User: The target is a peptidoglycan recognition protein family domain-containing protein from Pleuronectes platessa, and the binder is a nanobody.

Target: MEQNVKIVSRAQWQAAPPKQRERLKSLARRVVIHHTATPSCRGLKKCKEQIFSIQRGHMTERGFSDIGYNFLVEGGGIVFEGRGWGVVGAHSKGNNHDSLGIAFIGNFNMGNLSRKSGIPLPGRRNGNRCC

Starting design: EVQLVESGGGLVQPGGSLRLSCAASGRTSSTLFYGWFRQAPGKGRELVASISGSGDNTYYPDSVEGRFTISRDNAKRMVYLQMNSLRAEDTAVYYCAALVLPSLRSLKRYWGQGTQVTVSS

A model of the two together, with the target as the first chain:
Amino acid sequence: MEQNVKIVSRAQWQAAPPKQRERLKSLARRVVIHHTATPSCRGLKKCKEQIFSIQRGHMTERGFSDIGYNFLVEGGGIVFEGRGWGVVGAHSKGNNHDSLGIAFIGNFNMGNLSRKSGIPLPGRRNGNRCC
Amino acid sequence: EVQLVESGGGLVQPGGSLRLSCAASGRTSSTLFYGWFRQAPGKGRELVASISGSGDNTYYPDSVEGRFTISRDNAKRMVYLQMNSLRAEDTAVYYCAALVLPSLRSLKRYWGQGTQVTVSS
């Protein structure tokens, strides 16, 4: 069975507006997978609160213009819009300009995530990037 | 599009083990992740394991960490879930899923039909 992925929008989780946005100059060449290293959450209500907290921490404590990831995924499989499609993230230093960052909400097996390169997109050469 | 077919479900005693299989076919080259989800009666679907399309990264929630292992055989286009130390709360229909990026502006998820796992004395 095929299903379009419903993405919980920034408006739905009441994201703060970004300080600034930089658009990708070309299509992303890879996806880099992260975890948020925060408490996990499940379901729309609890995860909205968690993602808002992550955004605040990124903007106030890390100096980012916005939540660093393009998308986030919670334990039940719900996908949340971070910076969204076509926007440069802040998730992989030096490599944000050609990738999409997708983060699982929670604290998972860090070694596997932190050492792995992104997944190559169709028709492009892979890059070696890690969170 | 991707087609997914699960097998390997059944009845098992607490503390036992079971291995689920998922055969993937179709356009699998742009798959970001394969995952196993479960759904108990009256509950929503819950991710219990995922593996990147490359096979390099795995994820498990705390509820199954150390008991469940996801793996792949790329040559056979198979995804496996090894479930050990099974408990009554693991009783659910288990679904194989694929998260796919068919274009750079869309995400699609594909589901299998599910396989029942029942943990009971």
């Amino acid at each position: 069975m095929e299903q379009n992925v419903k993405i919980v929008s920034r408006a739905q989780w009441q994201a703060a507006p970004p300080k600034q946005r930089e658009r990708l100059k070309s299509l992303a060449r890879r996806v880099v997978i992260h975890h948020t290293a925060t408490p996990s959450c499940r379901g729309l209500k609890k995860c909205k609160e968690q993602i808002f907290s992550i955004q605040r921490g990124h903007m106030t404590e890390r100096g980012f213009s916005d939540i660093g990831y393009n998308f986030l995924v919670e334990g039940g499989g719900i996908v949340f819009e971070g910076r969204g499609w076509g926007v440069v993230g802040a998730h992989s230093k030096g490599n944000n300009h050609d990738s999409l960052g997708i983060a699982f909400i929670g604290n998972f097996n860090m070694g596997n995530l932190s050492r792995k390169s992104g997944i190559p997109l169709p028709g492009r050469r892979n890059g070696n990037r890690c969170c | 599009e991707v087609q997914l077919v699960e097998s390997g479900g059944g009845l098992v005693q607490p503390g036992g083990s079971l291995r689920l299989s998922c055969a993937a076919s179709g356009r699998t080259s742009s798959t970001l992740f394969y995952g196993w989800f479960r759904q108990a009666p009256g509950k929503g679907r819950e991710l219990v394991a995922s593996i990147s399309g490359s096979g390099d990264n795995t994820y498990y929630p705390d509820s199954v960490e150390g008991r469940f292992t996801i793996s792949r055989d790329n040559a056979k286009r198979m995804v496996y879930l090894q479930m050990n130390s099974l408990r009554a709360e693991d009783t659910a229909v288990y679904y194989c899923a694929a998260l796919v990026l068919p274009s750079l502006r869309s995400l699609k998820r594909y589901w299998g039909q599910g396989t029942q796992v029942t943990v009971s004395s």

How does the design sit?

Model: Numbering each chain sequentially, binder Leu107, Arg109 and Trp111 form backbone hydrogen bonds with the target's N-terminal strand, while CDR1 and CDR2 lie against target Val31, Ile33 and Phe104. All structures and outcomes here come from computation, not experiment.

User: Binder Ser29 has no steady contact, and Leu32 touches target Val31. Are phenylalanine in place of Ser29 and isoleucine in place of Leu32 likely to harm binding?

Model: No, they likely help, and this becomes the working design. The pose shifts, with Phe29 meeting target Arg30 and Ile32 reaching target Ile102 and Phe104. Better hydrophobic burial may explain it, though neither mutation is isolated.

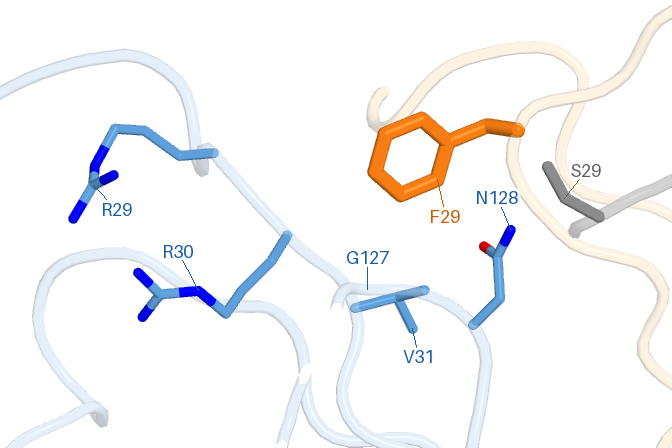
Phenylalanine (orange) in place of Ser29 (gray), overlaid near target Arg30 and Val31 (blue). In every panel, a dashed line is a polar contact in that particular model; the discussion ignores those that don't recur across predictions.

User: Phe29 touches target Arg30, Leu99 target Val5 and Val79, and Tyr110 target Glu2. Is glutamate in place of both Phe29 and Tyr110, with serine in place of Leu99, a downgrade?

Model: Yes, a large predicted downgrade. No reliable pose emerges; lost hydrophobic surface and repulsion from target Glu2 are plausible causes.

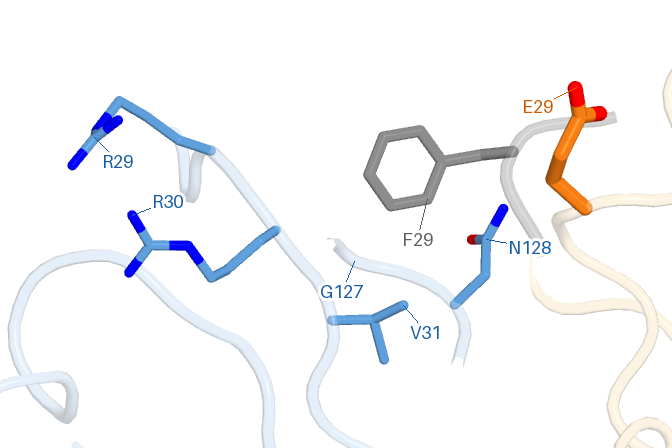
Glutamate in place of Phe29, overlaid near target Arg30 and Val31.

User: Leu104 lies against target residues 28 to 30 and Leu100, and Arg105 against target Leu27. Upgrade or downgrade: proline in place of Leu99, histidine in place of Leu104 and valine in place of Arg105?

Model: A steep predicted downgrade. The binder cannot be placed with confidence, perhaps because proline distorts CDR3 as two packing leucines disappear.

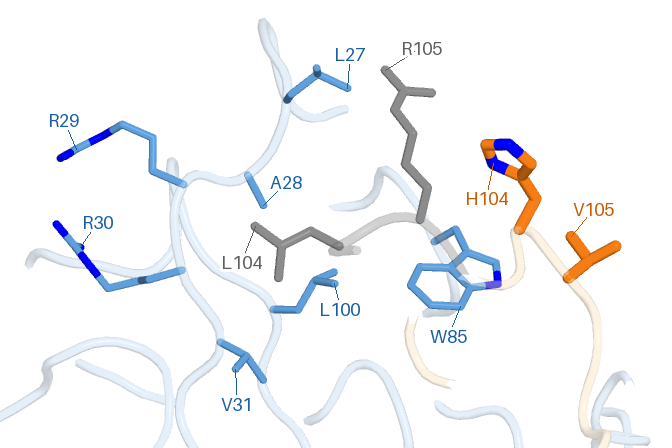
Binder mutations His104 and Val105, overlaid near target Leu27 and Arg29.

User: Leu107 touches target Val5, Ile7 and Trp85, and Tyr110 hydrogen-bonds to target Glu2. True or false: threonine in place of Leu107 and arginine in place of Tyr110 would boost affinity.

Model: False; predicted affinity falls sharply, leaving no dependable pose. Threonine may be too small and polar for that hydrophobic patch.

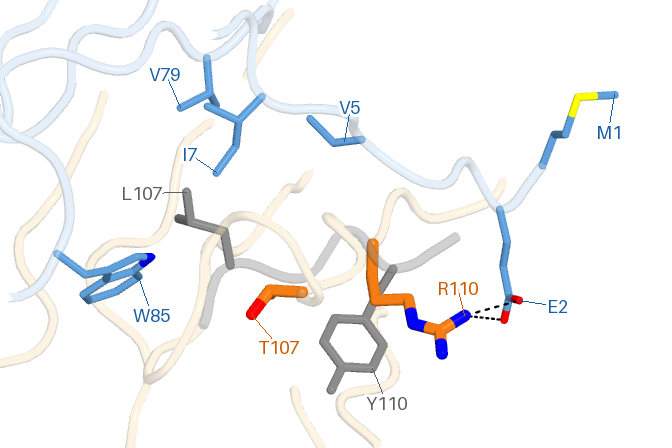
Binder mutations Thr107 and Arg110, near target Glu2, Val5 and Trp85.

User: Is serine alone in place of Arg105, which rests on target Leu27, likely to be harmful?

Model: No, likely very beneficial, and it joins the working design. Ser105 only grazes target Trp85, but binder Phe33 gains target Gly75 and Gly76, and binder Leu47 gains target Arg42. Shedding a long, charged side chain may let the nanobody settle better.

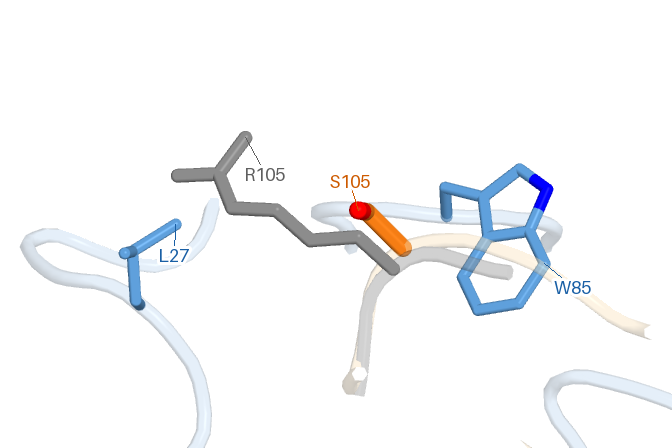
Serine in place of Arg105, near target Leu27 and Trp85.

User: Leu107 still occupies its patch, and Arg109 hydrogen-bonds to target Gln3 and Gly77. Should phenylalanine in place of Leu107 with tryptophan in place of Arg109 count as a downgrade?

Model: Yes, a predicted downgrade. Phe107 reaches further, to target Phe71, Val79 and Ile102, and Trp109 keeps both bonds. However, the pose shifts and CDR1 loses contacts, suggesting that bulk here costs fit elsewhere.

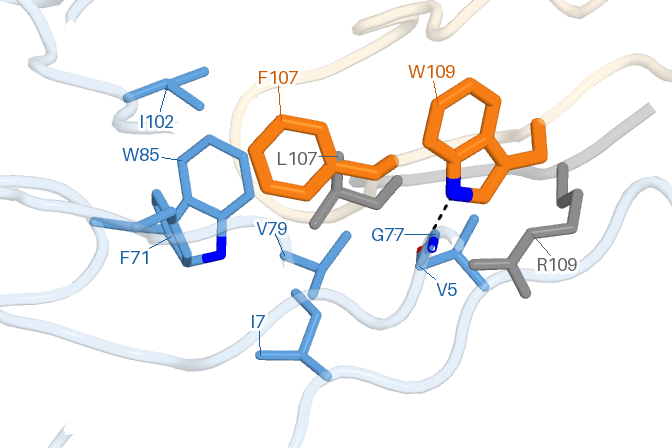
Binder mutations Phe107 and Trp109, near target Val5, Gly77 and Trp85.

User: Phe33 and Ser52 touch target Phe104, Phe33 also covers target glycines 75 to 77, and Ser103 has no steady partner. Upgrade or downgrade: leucine in place of Phe33, glutamate in place of Ser52 and threonine in place of Ser103?

Model: A predicted upgrade, and all three are carried forward. Leu33 keeps target Phe104, binder Glu52 and Asn57 both gain hydrogen bonds to target His35, and Thr103 stays unengaged. That polar anchor may be the reason, though the mutations share the credit.

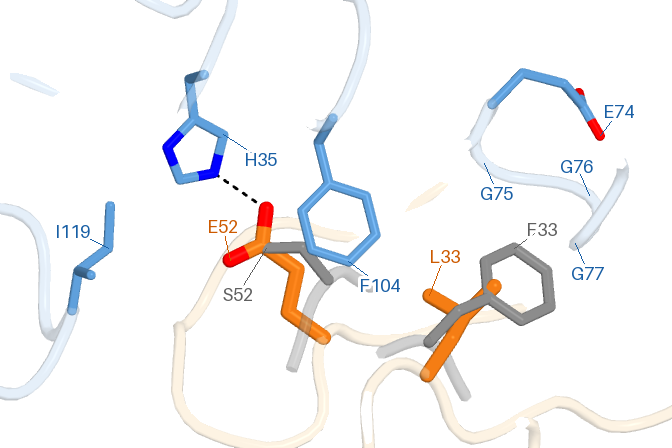
Binder mutations Leu33 and Glu52, near target His35 and Phe104.

User: Ser50 and Arg109 hydrogen-bond to the target backbone at Gly75 and Gly77, respectively. True or false: alanine in place of Ser50 and isoleucine in place of Arg109 would raise affinity.

Model: False; computed affinity drops a long way. Both bonds vanish, as does backbone pairing with target Gln3, and the binder moves. The target's glycine-rich turn probably needs side chains that donate hydrogen bonds.

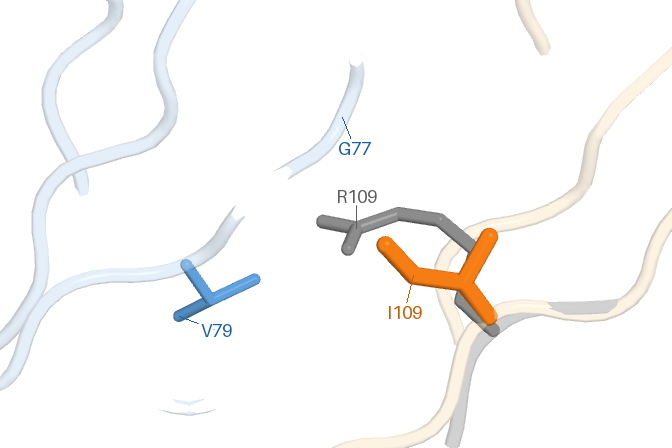
Isoleucine in place of Arg109, overlaid near target Gly77 and Val79.

User: Tyr59 leans on target Arg42 and Gly75. Is phenylalanine in place of Tyr59 likely to hurt?

Model: Yes, likely harmful. Phe59 keeps both partners, so its contacts do not explain why the hydroxyl matters.

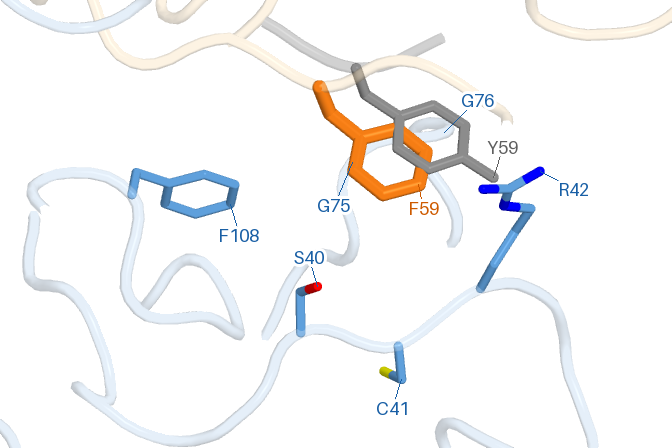
Phenylalanine in place of Tyr59, near target Arg42 and Gly75.

User: Phe29 now touches target Val31, Leu99 target Val5, Val73 and Val79, and Tyr110 target Glu2. Is a variant with isoleucine in place of Phe29, proline in place of Leu99 and phenylalanine in place of Tyr110 a downgrade?

Model: Yes, a major one in the model. In a shifted pose, Ile29 disengages, Pro99 scarcely reaches the target, and Phe110 cannot hydrogen-bond to target Glu2. Each loss could contribute.

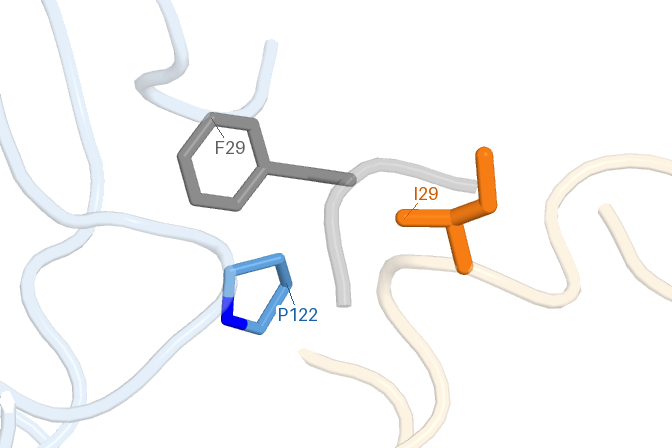
Isoleucine in place of Phe29, overlaid near target Pro122.

User: Asp56 brushes target Lys116, Leu99 sits on those valines, and Leu104 spans target residues 28 to 31. Upgrade or downgrade: asparagine in place of Asp56, tyrosine in place of Leu99 and arginine in place of Leu104?

Model: A large predicted downgrade. The pose changes: Asn56 grazes target Asn112, while Tyr99 and Arg104 bond to the target backbone at Gly77 and Pro122. These bonds apparently cannot replace the leucines' packing.

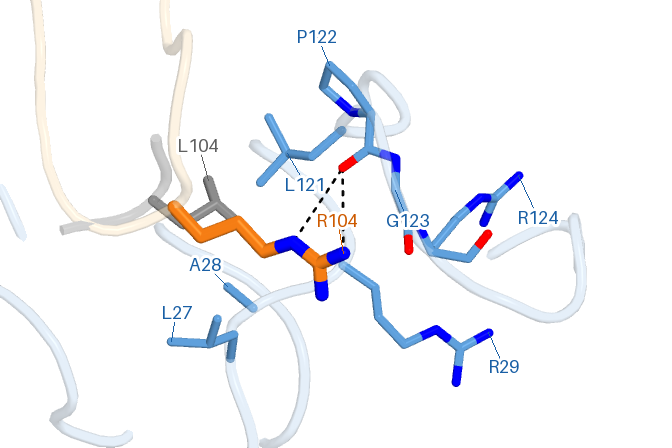
Arginine in place of Leu104, near target Leu27 and Pro122.

User: Leu33 touches target Phe104, and Glu52 bonds to target His35. True or false: glutamine in place of Leu33 and asparagine in place of Glu52 would boost affinity.

Model: False; expected affinity is much lower. Both still touch target Phe104, but the two bonds to target His35 disappear, perhaps because asparagine is shorter and uncharged.

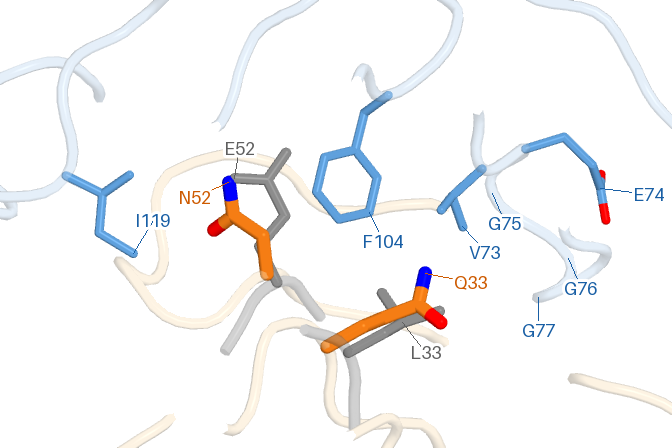
Binder mutations Gln33 and Asn52, near target Gly75 and Phe104.

User: Leu99 and Leu104 sit as before, and Ser105 skims target Trp85. Are phenylalanine in place of Leu99, glutamine in place of Leu104 and histidine in place of Ser105 likely to be harmful?

Model: Yes, likely harmful. Phe99 meets target Val73 and Phe104, Gln104 bonds to the backbone of target Ala28, and His105 remains peripheral. The pose shifts, possibly to accommodate the ring at 99.

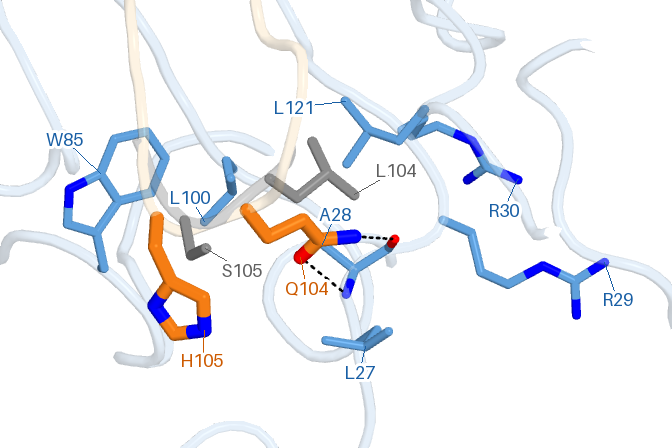
Binder mutations Gln104 and His105, near target Ala28 and Trp85.

User: Glu52 holds target His35, while Asp56 hardly reaches target Lys116. Is asparagine in place of Glu52 with serine in place of Asp56 a downgrade?

Model: Yes, a severe predicted downgrade. Ser56 merely brushes target Met110, and both bonds to target His35 again disappear. The repetition points toward Glu52 as important, without isolating it.

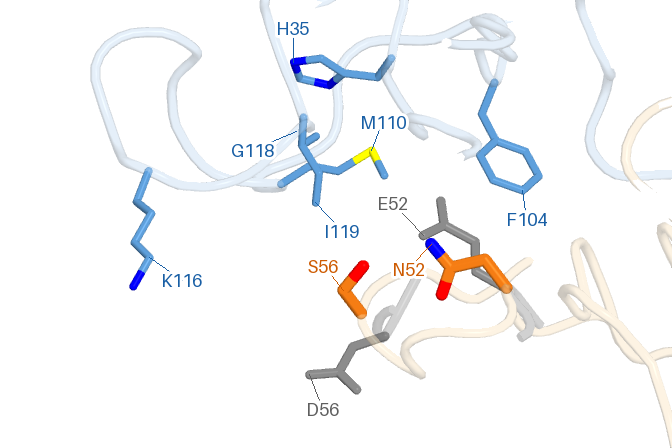
Binder mutations Asn52 and Ser56, near target His35 and Met110.

User: Phe29 touches target Val31, Leu101 nestles among target Val31, Trp85, Leu100 and Ile102, and Arg109 bonds to target Gln3 and Gly77. Upgrade or downgrade: leucine in place of Phe29, phenylalanine in place of Leu101 and valine in place of Arg109?

Model: A large computed downgrade, with no trustworthy pose. Phenylalanine may crowd the pocket, and valine's side chain cannot hydrogen-bond.

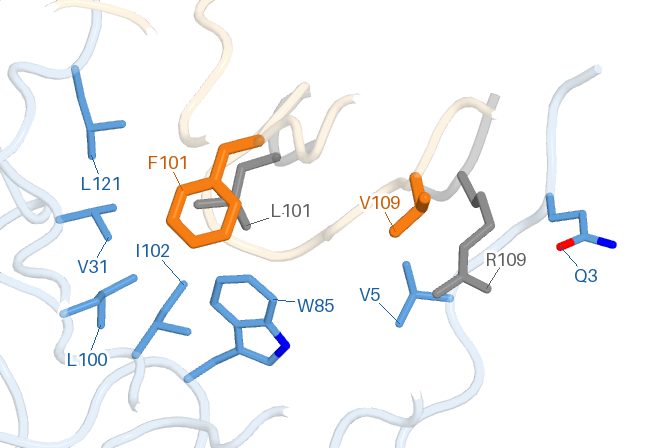
Binder mutations Phe101 and Val109, near target Val5, Val31 and Trp85.

User: Ser50 bonds to target Gly75, Asp56 skims target Lys116, and Leu107 touches target Val5 and Trp85. True or false: tyrosine in place of Ser50, isoleucine in place of Asp56 and phenylalanine in place of Leu107 would raise affinity.

Model: False; modelled affinity falls steeply. Tyr50 meets target Phe104, Ile56 has no steady partner, and Phe107 again gains contacts. Yet binder Glu52 loses target His35, plausibly because the larger rings displace the nanobody.

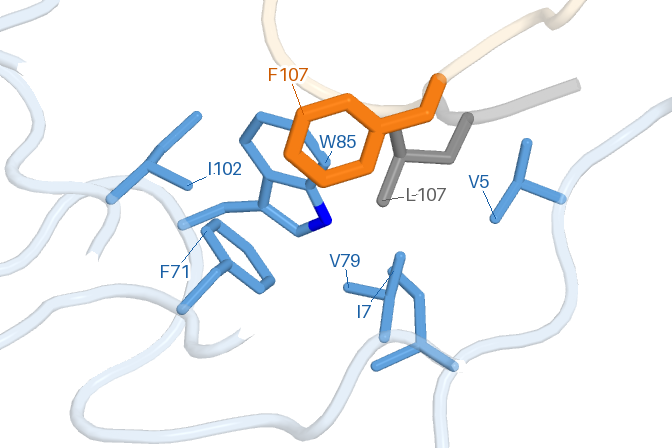
Phenylalanine in place of Leu107, near target Val5, Phe71 and Trp85.

User: Phe29 rests on target Val31, and Asn57 engages target His35 and Phe108. Are lysine in place of Phe29 and tryptophan in place of Asn57 likely to harm binding?

Model: Yes, likely very harmful. Lys29 finds no lasting contact, and Trp57 lies against target Phe104 and Phe108. Both bonds to target His35 are lost, which may outweigh the aromatic packing.

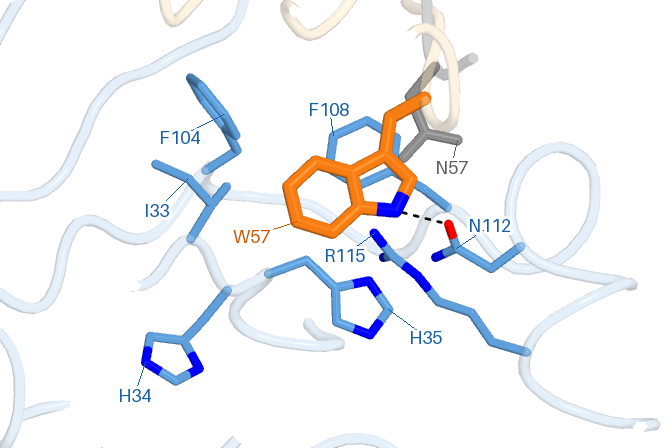
Tryptophan in place of Asn57, near target His35, Phe104 and Phe108.

User: Ile32 and Leu33 touch target Phe104, and Lys108 forms a salt bridge with target Glu2. Do leucine in place of Ile32, glutamine in place of Leu33 and alanine in place of Lys108 make a downgrade?

Model: Yes, a large predicted one. The pose is uncertain, so blaming the missing charge or poorer hydrophobic packing is only inference.

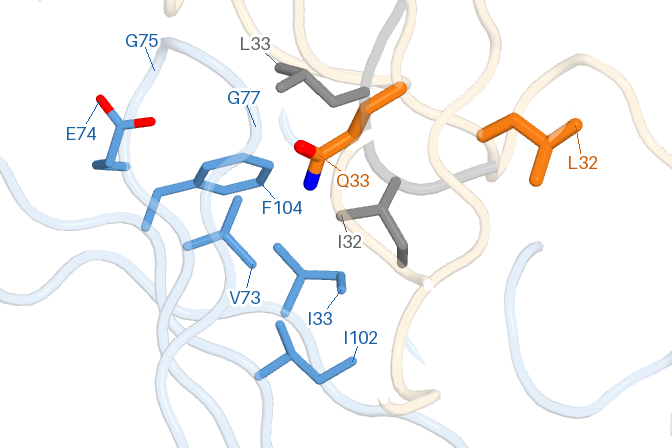
Binder mutations Leu32 and Gln33, overlaid near target Ile102 and Phe104.

User: Which design is best overall, and what does this target want?

Model: The best carries Phe29, Ile32, Leu33, Glu52, Thr103 and Ser105, and is predicted to bind far better than the start, with a confidently modelled interface.

Final design: EVQLVESGGGLVQPGGSLRLSCAASGRTFSTILYGWFRQAPGKGRELVASIEGSGDNTYYPDSVEGRFTISRDNAKRMVYLQMNSLRAEDTAVYYCAALVLPTLSSLKRYWGQGTQVTVSS

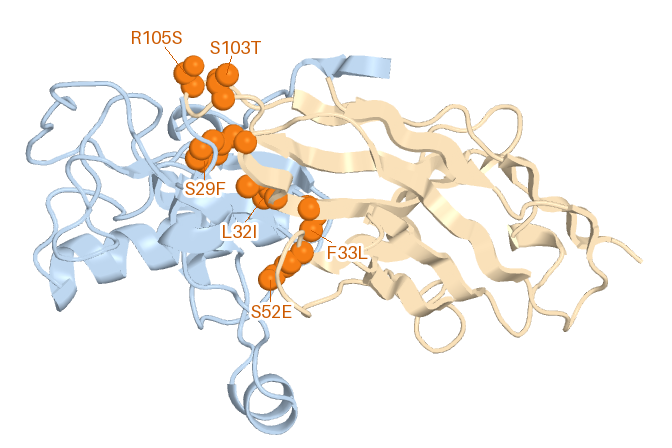
The final complex, with the target pale blue, the binder pale orange and the mutated side chains as orange spheres.

The predictions favor a binder that pairs with the target's N-terminal strand through the backbones of Arg109 and Trp111, while its Lys108 and Tyr110 engage target Glu2. They favor leucines at binder positions 99, 101, 104 and 107 for hydrophobic packing, Phe29 against target Val31, and aliphatic side chains at 32 and 33 against target Phe104.

The preferred polar partners are binder Glu52 and Asn57 for target His35, and binder Ser50 and Arg109 for the target's glycine-rich turn. Single mutations in the binder support serine over arginine at 105 and tyrosine over phenylalanine at 59; the other preferences rest on combined mutations and modelled contacts.

The predictions disfavor variants that put rings, proline or polar groups in place of those CDR3 leucines, or that sacrifice the hydrogen bonds to target His35, even when new contacts appear.